# Reading the interface between a minibinder and a DUF2442 protein

The target was a DUF2442 domain-containing protein.

Target sequence: MRRIVTVKVLPGYRLELEFDDGVSGTVDLSEAVGKGVFALWCDPLAFDRVRIGSSGELVWDDRIDLCPDALYLKVTGKTPEDMFPALRDQPTHA

Starting binder sequence: GKEVEVKMSIKELLEVLREALKSNEYFRAILLFQELVKRMSKSPQIVKVSKNELMIILPSGEELPIDYMNARGTIKEYLKILEKAQ

This is the structural model for those sequences.
């Protein structure tokens, strides 16, 4: 499991991330704003309150937690199957 | 069924799933939740929507999307709904 070690808030619901393996990049979360739990980010100050949780995840208040592995996939362009080969064995169309 | 020969009960599967959620094991939780739904309903469909999202379609036609990014919170919410329906 990847861990996020640095987060910097950028304009436009973007984050600059660095991971425990030295990989870094920018993720754009603007498309999520307003959907479900991400309604929190409609508050103009809420997005800036991001912190890194004890497992290296991103956390907003006690309402949103984001998977560091999923963010790593977005930054690197890899698929979940590239990181977790066991997902290739799961049934997808029964 | 004809799936993997793991013989965990629904109760045992729920316990293991809750532990994965507490441990922030997002992808393990996704796999366990898929197995749980397969045991609670007849022939659900599991469809990859994108490289970042899957969807479980219940026999009723109800859709349960799971974005990998916030899967822990999503699955926790779905479990609350399923427990109330029991």
């Amino acid at each position: 499991m990847r861990r996020i070690v640095t987060v910097k808030v950028l304009p436009g619901y973007r984050l600059e991330l660095e991971f425990d393996d030295g990989v870094s990049g920018t993720v754009d979360l603007s498309e999520a704003v307003g959907k479900g739990v991400f309604a929190l980010w409609c508050d103009p100050l809420a997005f800036d309150r991001v912190r890194i949780g004890s497992s290296g995840e991103l956390v907003w208040d006690d309402r949103i937690d984001l998977c560091p592995d999923a963010l790593y996939l977005k930054v690197t362009g890899k698929t979940p199957e590239d990181m977790f080969p066991a997902l290739r064995d799961q049934p997808t169309h029964a | 069924g004809k799936e993997v020969e793991v013989k965990m009960s629904i109760k045992e599967l729920l316990e293991v799933l809750r532990e994965a959620l507490k441990s922030n094991e997002y992808f393990r939780a996704i796999l366990l939740f898929q197995e749980l739904v397969k045991r609670m309903s007849k022939s659900p469909q599991i469809v990859k929507v994108s490289k970042n999202e899957l969807m479980i379609i219940l026999p009723s036609g109800e859709e349960l999307p799971i974005d990998y990014m916030n899967a822990r919170g999503t699955i926790k919410e779905y479990l609350k709904i399923l427990e109330k329906a029991q």

All structures and binding effects described here were predicted by computation, and none was measured experimentally.

## Helix 2 and its neighbours

The first mutant carried N24->G, in the binder loop before helix 2, where N24 had hydrogen-bonded to target S55. Under this substitution, predicted affinity rose sharply, and the mutant became the current lead. G24 only grazed target M1 and S55, but the backbone of binder S23 now bonded to S55. Binder Y26 reached target P68, and binder R72 gained a salt bridge to target E57, although binder L31 and V47 lost contact with target L87 and H93, respectively. Glycine's flexibility may have let the loop settle more favorably.

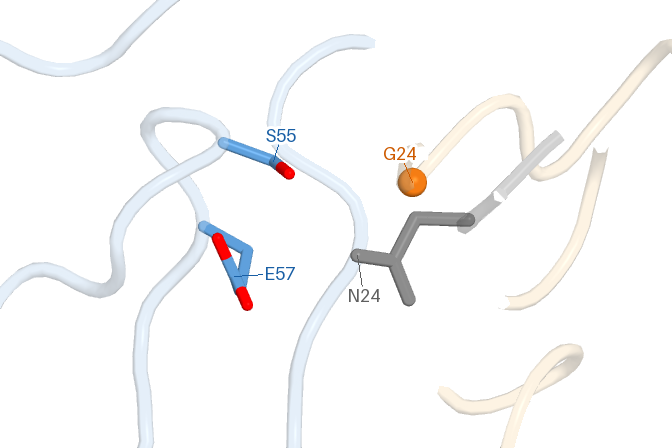
N24->G near target S55 and E57, with the old side chain gray, the new residue orange and target residues blue. Each close-up shows one of several predicted models, with close polar atoms joined by dashes; some don't hold up in repeat predictions, and the text doesn't count them.

Next, Y26->F was paired with Y68->R. Binder Y26 had hydrogen-bonded to target D65 and rested against E57, L66, C67 and P68, while binder Y68 touched target P80. Predicted binding was far worse than that of the current lead. No reliable bound structure emerged, so the lost hydroxyl, the lost ring against proline, or both could have been responsible.

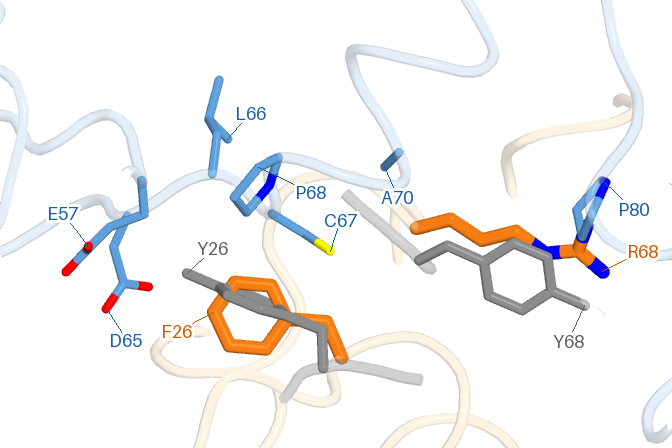
Y26->F and Y68->R, with target D65, C67, P68 and P80.

R72->Y replaced the binder's helix 3 arginine, which formed salt bridges with target E57 and D65. The mutant was predicted to be strongly affinity-lowering. Its placement was uncertain, but a neutral ring presumably could not replace a positive charge beside these acids.

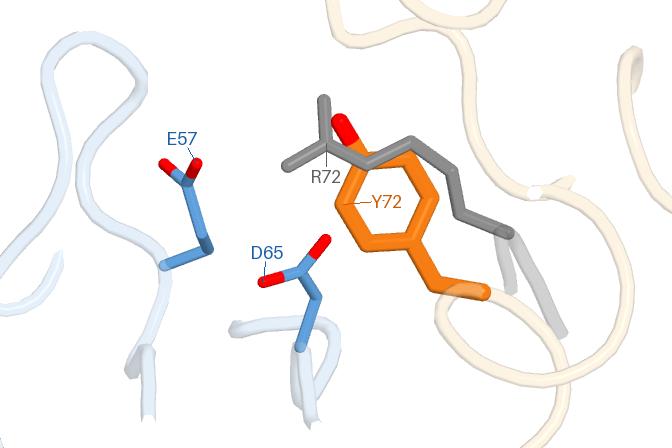
R72->Y beside target E57 and D65.

F27->S changed a helix 2 residue that lay against target C67, D69, F84 and L87. All told, this mutant was expected to bind much more weakly. No dependable complex was obtained; serine was probably too small and polar for this largely hydrophobic patch.

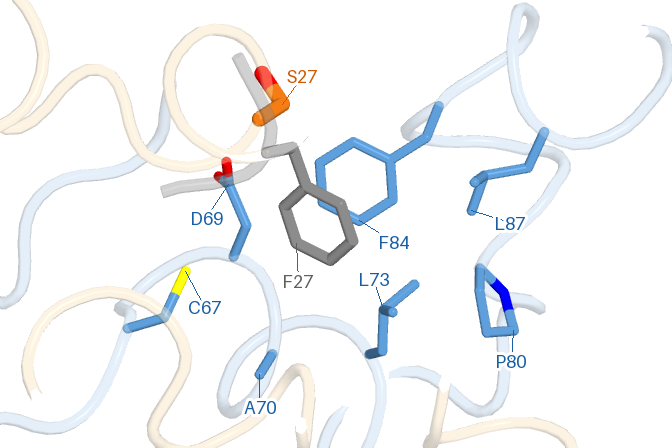
F27->S among target C67, D69, F84 and L87.

## Strand 1, the loops and the central patch

V47->Y and N70->W came together. Binder V47, in strand 1, had no persistent target contact, and loop residue N70 touched target F38. With this pair, computed affinity fell. Y47 reached target P91 and H93, W70 touched target F38 and L66, and binder K48 gained a backbone hydrogen bond to target P91. These added contacts did not explain the decline, and this mutant alone could not separate the substitutions.

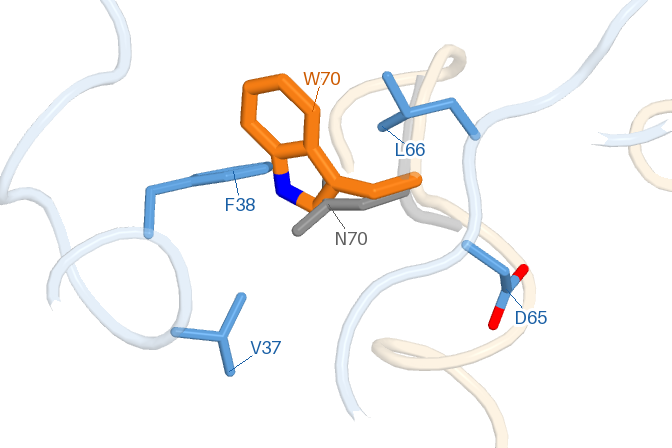
N70->W near target V37, F38, D65 and L66.

Another mutant combined E25->L with F27->Y. Binder E25 had touched target M1, while F27 occupied the patch around target F84 and L87. Modelled binding was much poorer than the current lead's. L25 scarcely reached M1, whereas Y27 kept the old ring's partners and added target A70 and P80. Burying a hydroxyl may have been costly, though losing the glutamate could also have mattered.

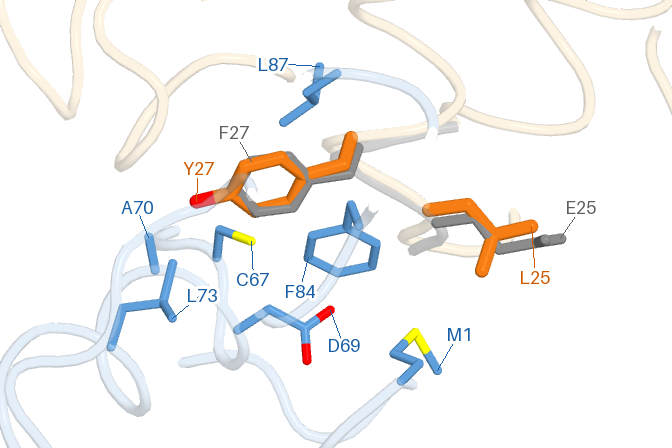
F27->Y and E25->L, with target M1, C67, F84 and L87.

M69->S altered a binder loop residue that nestled against target L29, L66 and L71 and made a backbone-to-backbone hydrogen bond with C67. The prediction classed it as severely affinity-lowering. The mutant could not be placed with confidence. Serine retains the same backbone groups, so the missing hydrophobic side chain was the likelier cause.

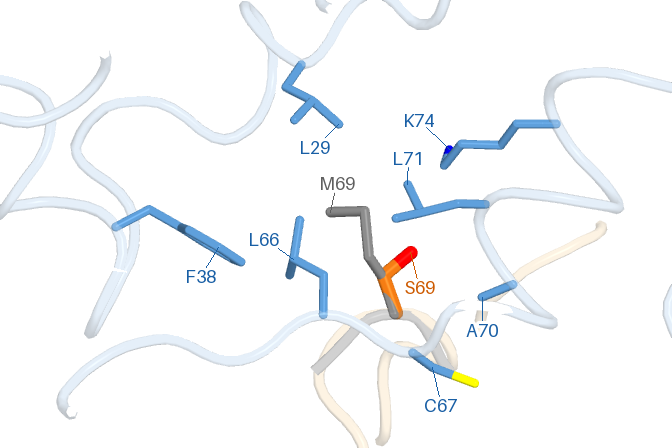
M69->S among target L29, L66, C67 and L71.

L31->Y and Y68->A changed binder residues touching target A86 and P80, respectively. Overall, the mutant was predicted to hold the target far more weakly. Its bound arrangement remained unresolved. Crowding at position 31 was plausible, as was a cost for removing the ring at 68.

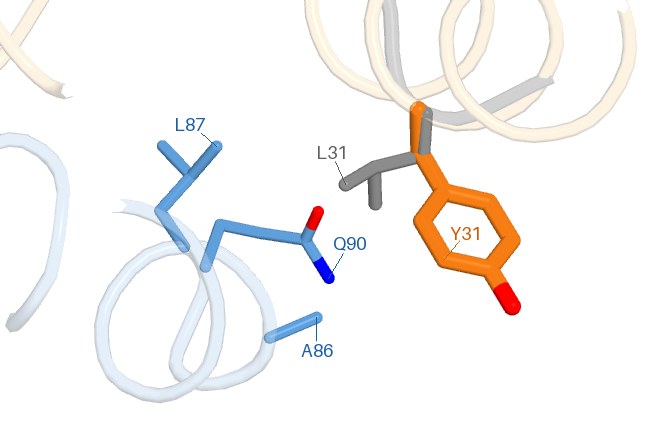
L31->Y overlaid on the earlier design's pose, near target A86, L87 and Q90.

V47->Y was then tried alone, replacing the valine that lacked a steady partner. Predicted affinity moved upward, and this mutant became the current lead, retaining G24. Y47 lay along target P91, T92, H93 and A94, and the backbones of binder K48 and target P91 formed a hydrogen bond. The broad ring probably gave the target's tail a surface to settle on. This also pointed to N70->W as the liability in the earlier pair.

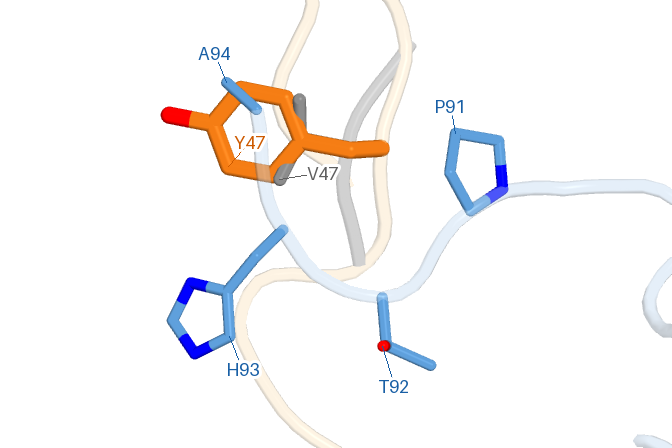
V47->Y alongside target P91, T92, H93 and A94.

## Facing the target's C-terminal stretch

L31->Q replaced the helix 2 leucine that contacted target A86. Computed binding fell far below that of the current lead. Q31 only brushed target A86 and L87, suggesting that a modest nonpolar contact mattered here and that an amide replaced it poorly.

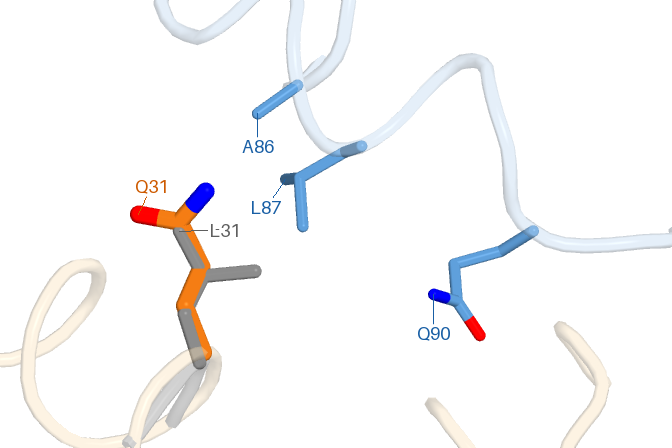
L31->Q near target A86, L87 and Q90.

K48->Y was combined with N52->Y. Besides its backbone bond, binder K48 had a salt bridge to target E81, a hydrogen bond to the L87 backbone and contact with Q90. Binder N52 skimmed target K74 and P80. The pair was modelled as strongly affinity-lowering. Y48 exchanged the salt bridge for a hydrogen bond, and its backbone bond shifted from target P91 to H93. Binder L31 and Y47 lost target A86 and P91, respectively. These disruptions may have outweighed Y52's fuller contact with target L73, K74 and P80, but neither substitution was tested alone.

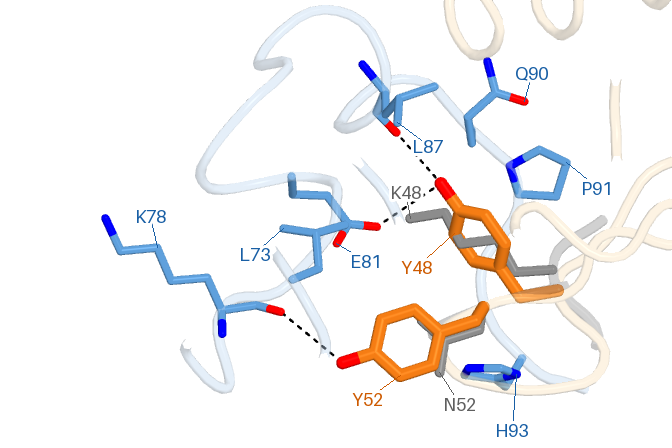
K48->Y and N52->Y, with target L73, K78, E81, P91 and H93.

K51->Y changed a binder loop lysine that lay just within reach of target P80. On balance, the mutant was expected to bind more weakly. Y51 rested against target T79 and P80, so the contacts offered no clear explanation.

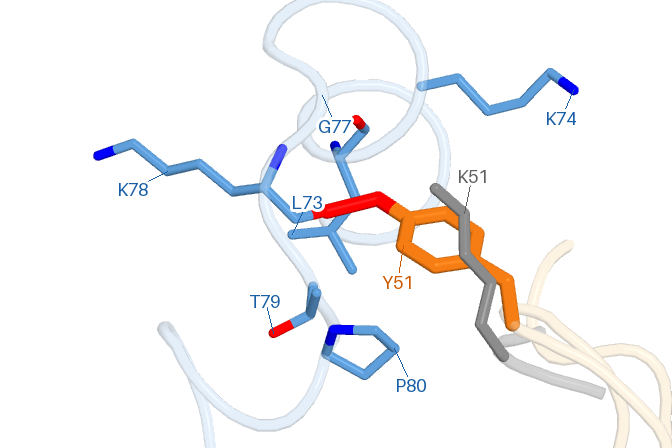
K51->Y near target K78, T79 and P80.

L31->A and Y47->R altered the binder's contacts with target A86 and the P91 to A94 tail. Under these substitutions, modelled affinity dropped steeply. Neither new side chain held a lasting contact, and binder K48 lost its backbone bond to target P91. That fitted the idea that Y47 steadied the tail, although shortening L31 could have contributed too.

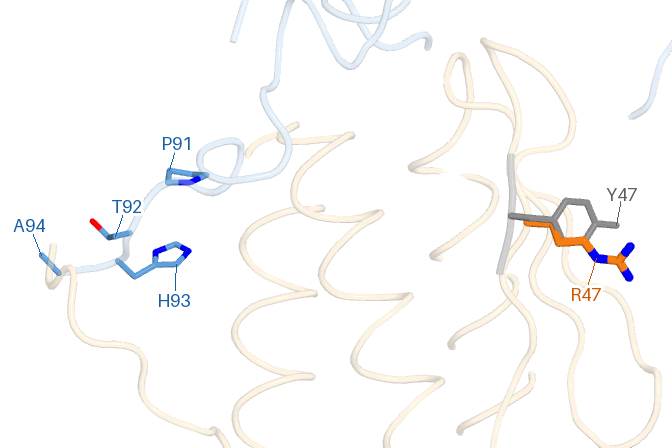
Y47->R beside target P91, T92, H93 and A94.

## Around target F38, C67 and Q90

N70->D placed a charge on the binder residue touching target F38. Predicted binding was worse than the current lead's. D70 still touched F38, so contact alone did not account for this. A carboxylate may have been unwelcome beside that ring and the acidic target D65.

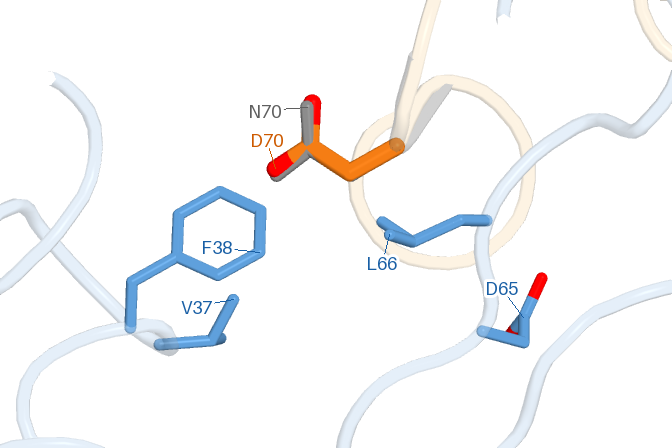
N70->D near target V37, F38 and D65.

F27->E replaced the binder ring that by now contacted target C67, D69, A70, P80, F84 and L87. It was computed to be heavily affinity-lowering. No trustworthy structure resulted, but burying a negative charge among nonpolar residues and beside D69 was probably expensive.

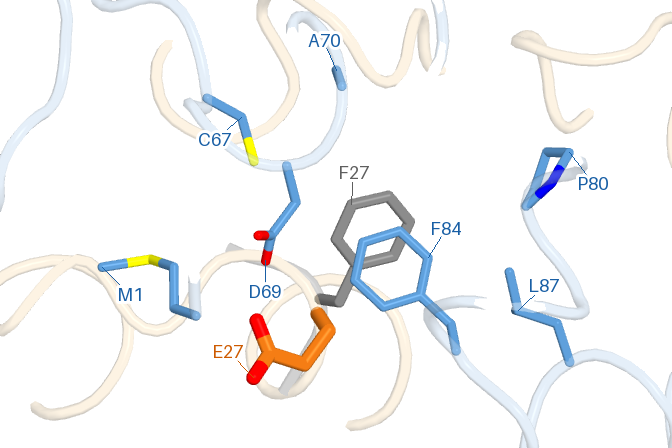
F27->E among target D69, A70, P80, F84 and L87.

F27->Y and K48->Y together changed that same ring and the binder lysine paired with target E81. Taken together, they were predicted to weaken binding greatly. The complex was too uncertain to interpret. Each substitution had appeared in another unfavorable pair, which cast suspicion on both without isolating either.

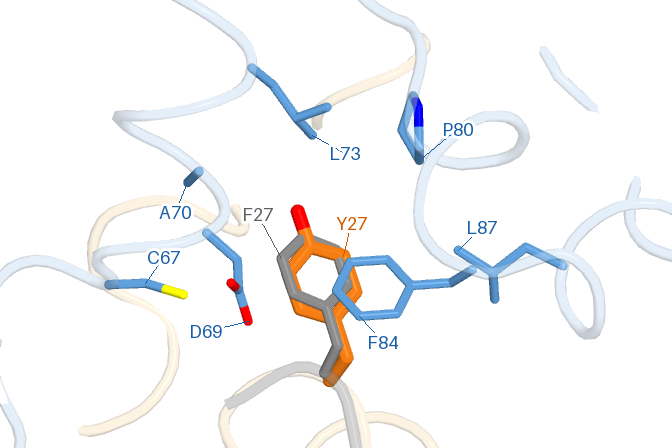
F27->Y among target C67, D69, L73, F84 and L87.

Y26->N shortened the binder residue that bonded to target D65 and lay across E57, L66, C67 and P68. Expected affinity moved far downward. N26 retained only target C67, while binder M69 picked up target F38. Asparagine apparently lacked the reach and surface of tyrosine.

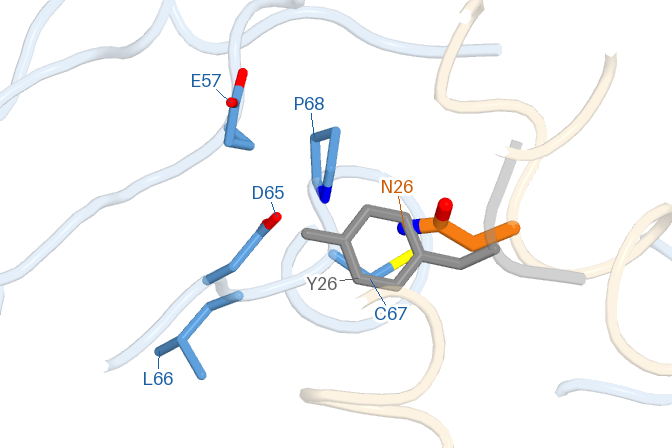
Y26->N beside target E57, D65, L66, C67 and P68.

Q34->I was paired with K48->R. Binder Q34, in helix 2, had hydrogen-bonded to target Q90, and binder K48 engaged target E81, L87, Q90 and P91. Predicted binding was better than that of the current lead, so both substitutions were kept. I34 leaned on Q90. R48 preserved the lysine's interactions, adding a hydrogen bond to the target Q90 backbone and contact with T92. Binder I46 also met Q90, and binder N52 bonded to target K74. Arginine's broader charged group and isoleucine's nonpolar surface might each have helped, but their effects were not separated.

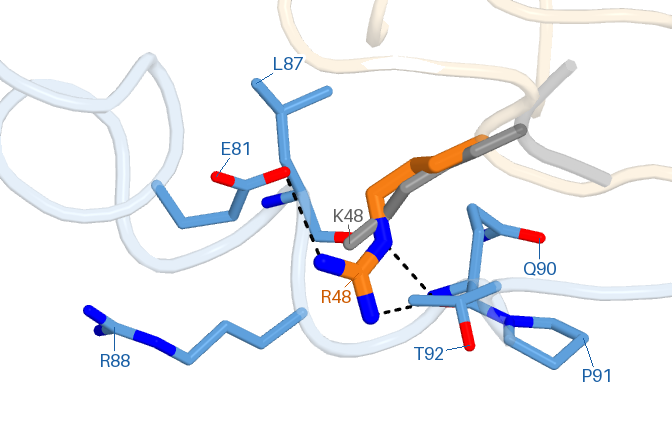
K48->R among target E81, L87, Q90, P91 and T92.

## The whole interface

The best design overall carried N24->G, Q34->I, V47->Y and K48->R. Its complex was confidently modelled, and it was predicted to bind far better than the start.

Final binder sequence: GKEVEVKMSIKELLEVLREALKSGEYFRAILLFIELVKRMSKSPQIYRVSKNELMIILPSGEELPIDYMNARGTIKEYLKILEKAQ

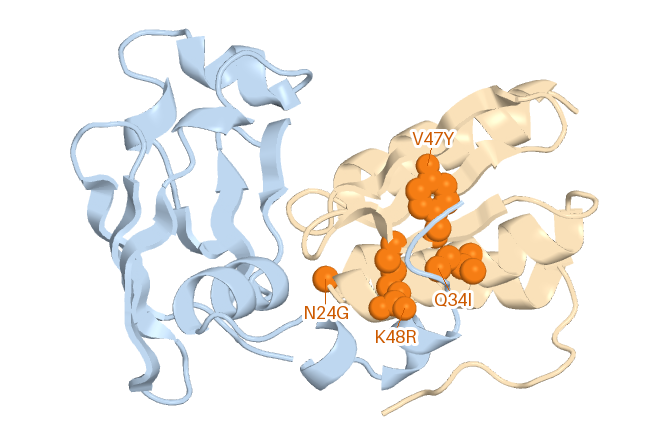
The final complex, with the target pale blue, the binder pale orange and side chains differing from the start as orange spheres.

At the centre, the predictions favored hydrophobic binder side chains: F27 against target F84 and L87, M69 against target L29, L66 and L71, and L31 beside target A86. The target's acidic E57 and D65 suited the binder's positive R72 and hydrogen-bonding Y26, with glycine preferred at nearby position 24.

Along the target's tail, the predictions favored an aromatic ring at binder position 47 and a positive residue at 48 to meet target E81, best seen as R48 together with I34. Keeping binder Y68 against target P80 also looked prudent, though it was only changed in pairs.

The predictions argued against small or polar replacements at the hydrophobic positions, shortening binder Y26, removing the charge at 72, and placing aspartate or probably tryptophan at 70. Extra contact was not sufficient in itself: tyrosine improved predicted binding at position 47, where it supported the target's tail, but weakened it at 51.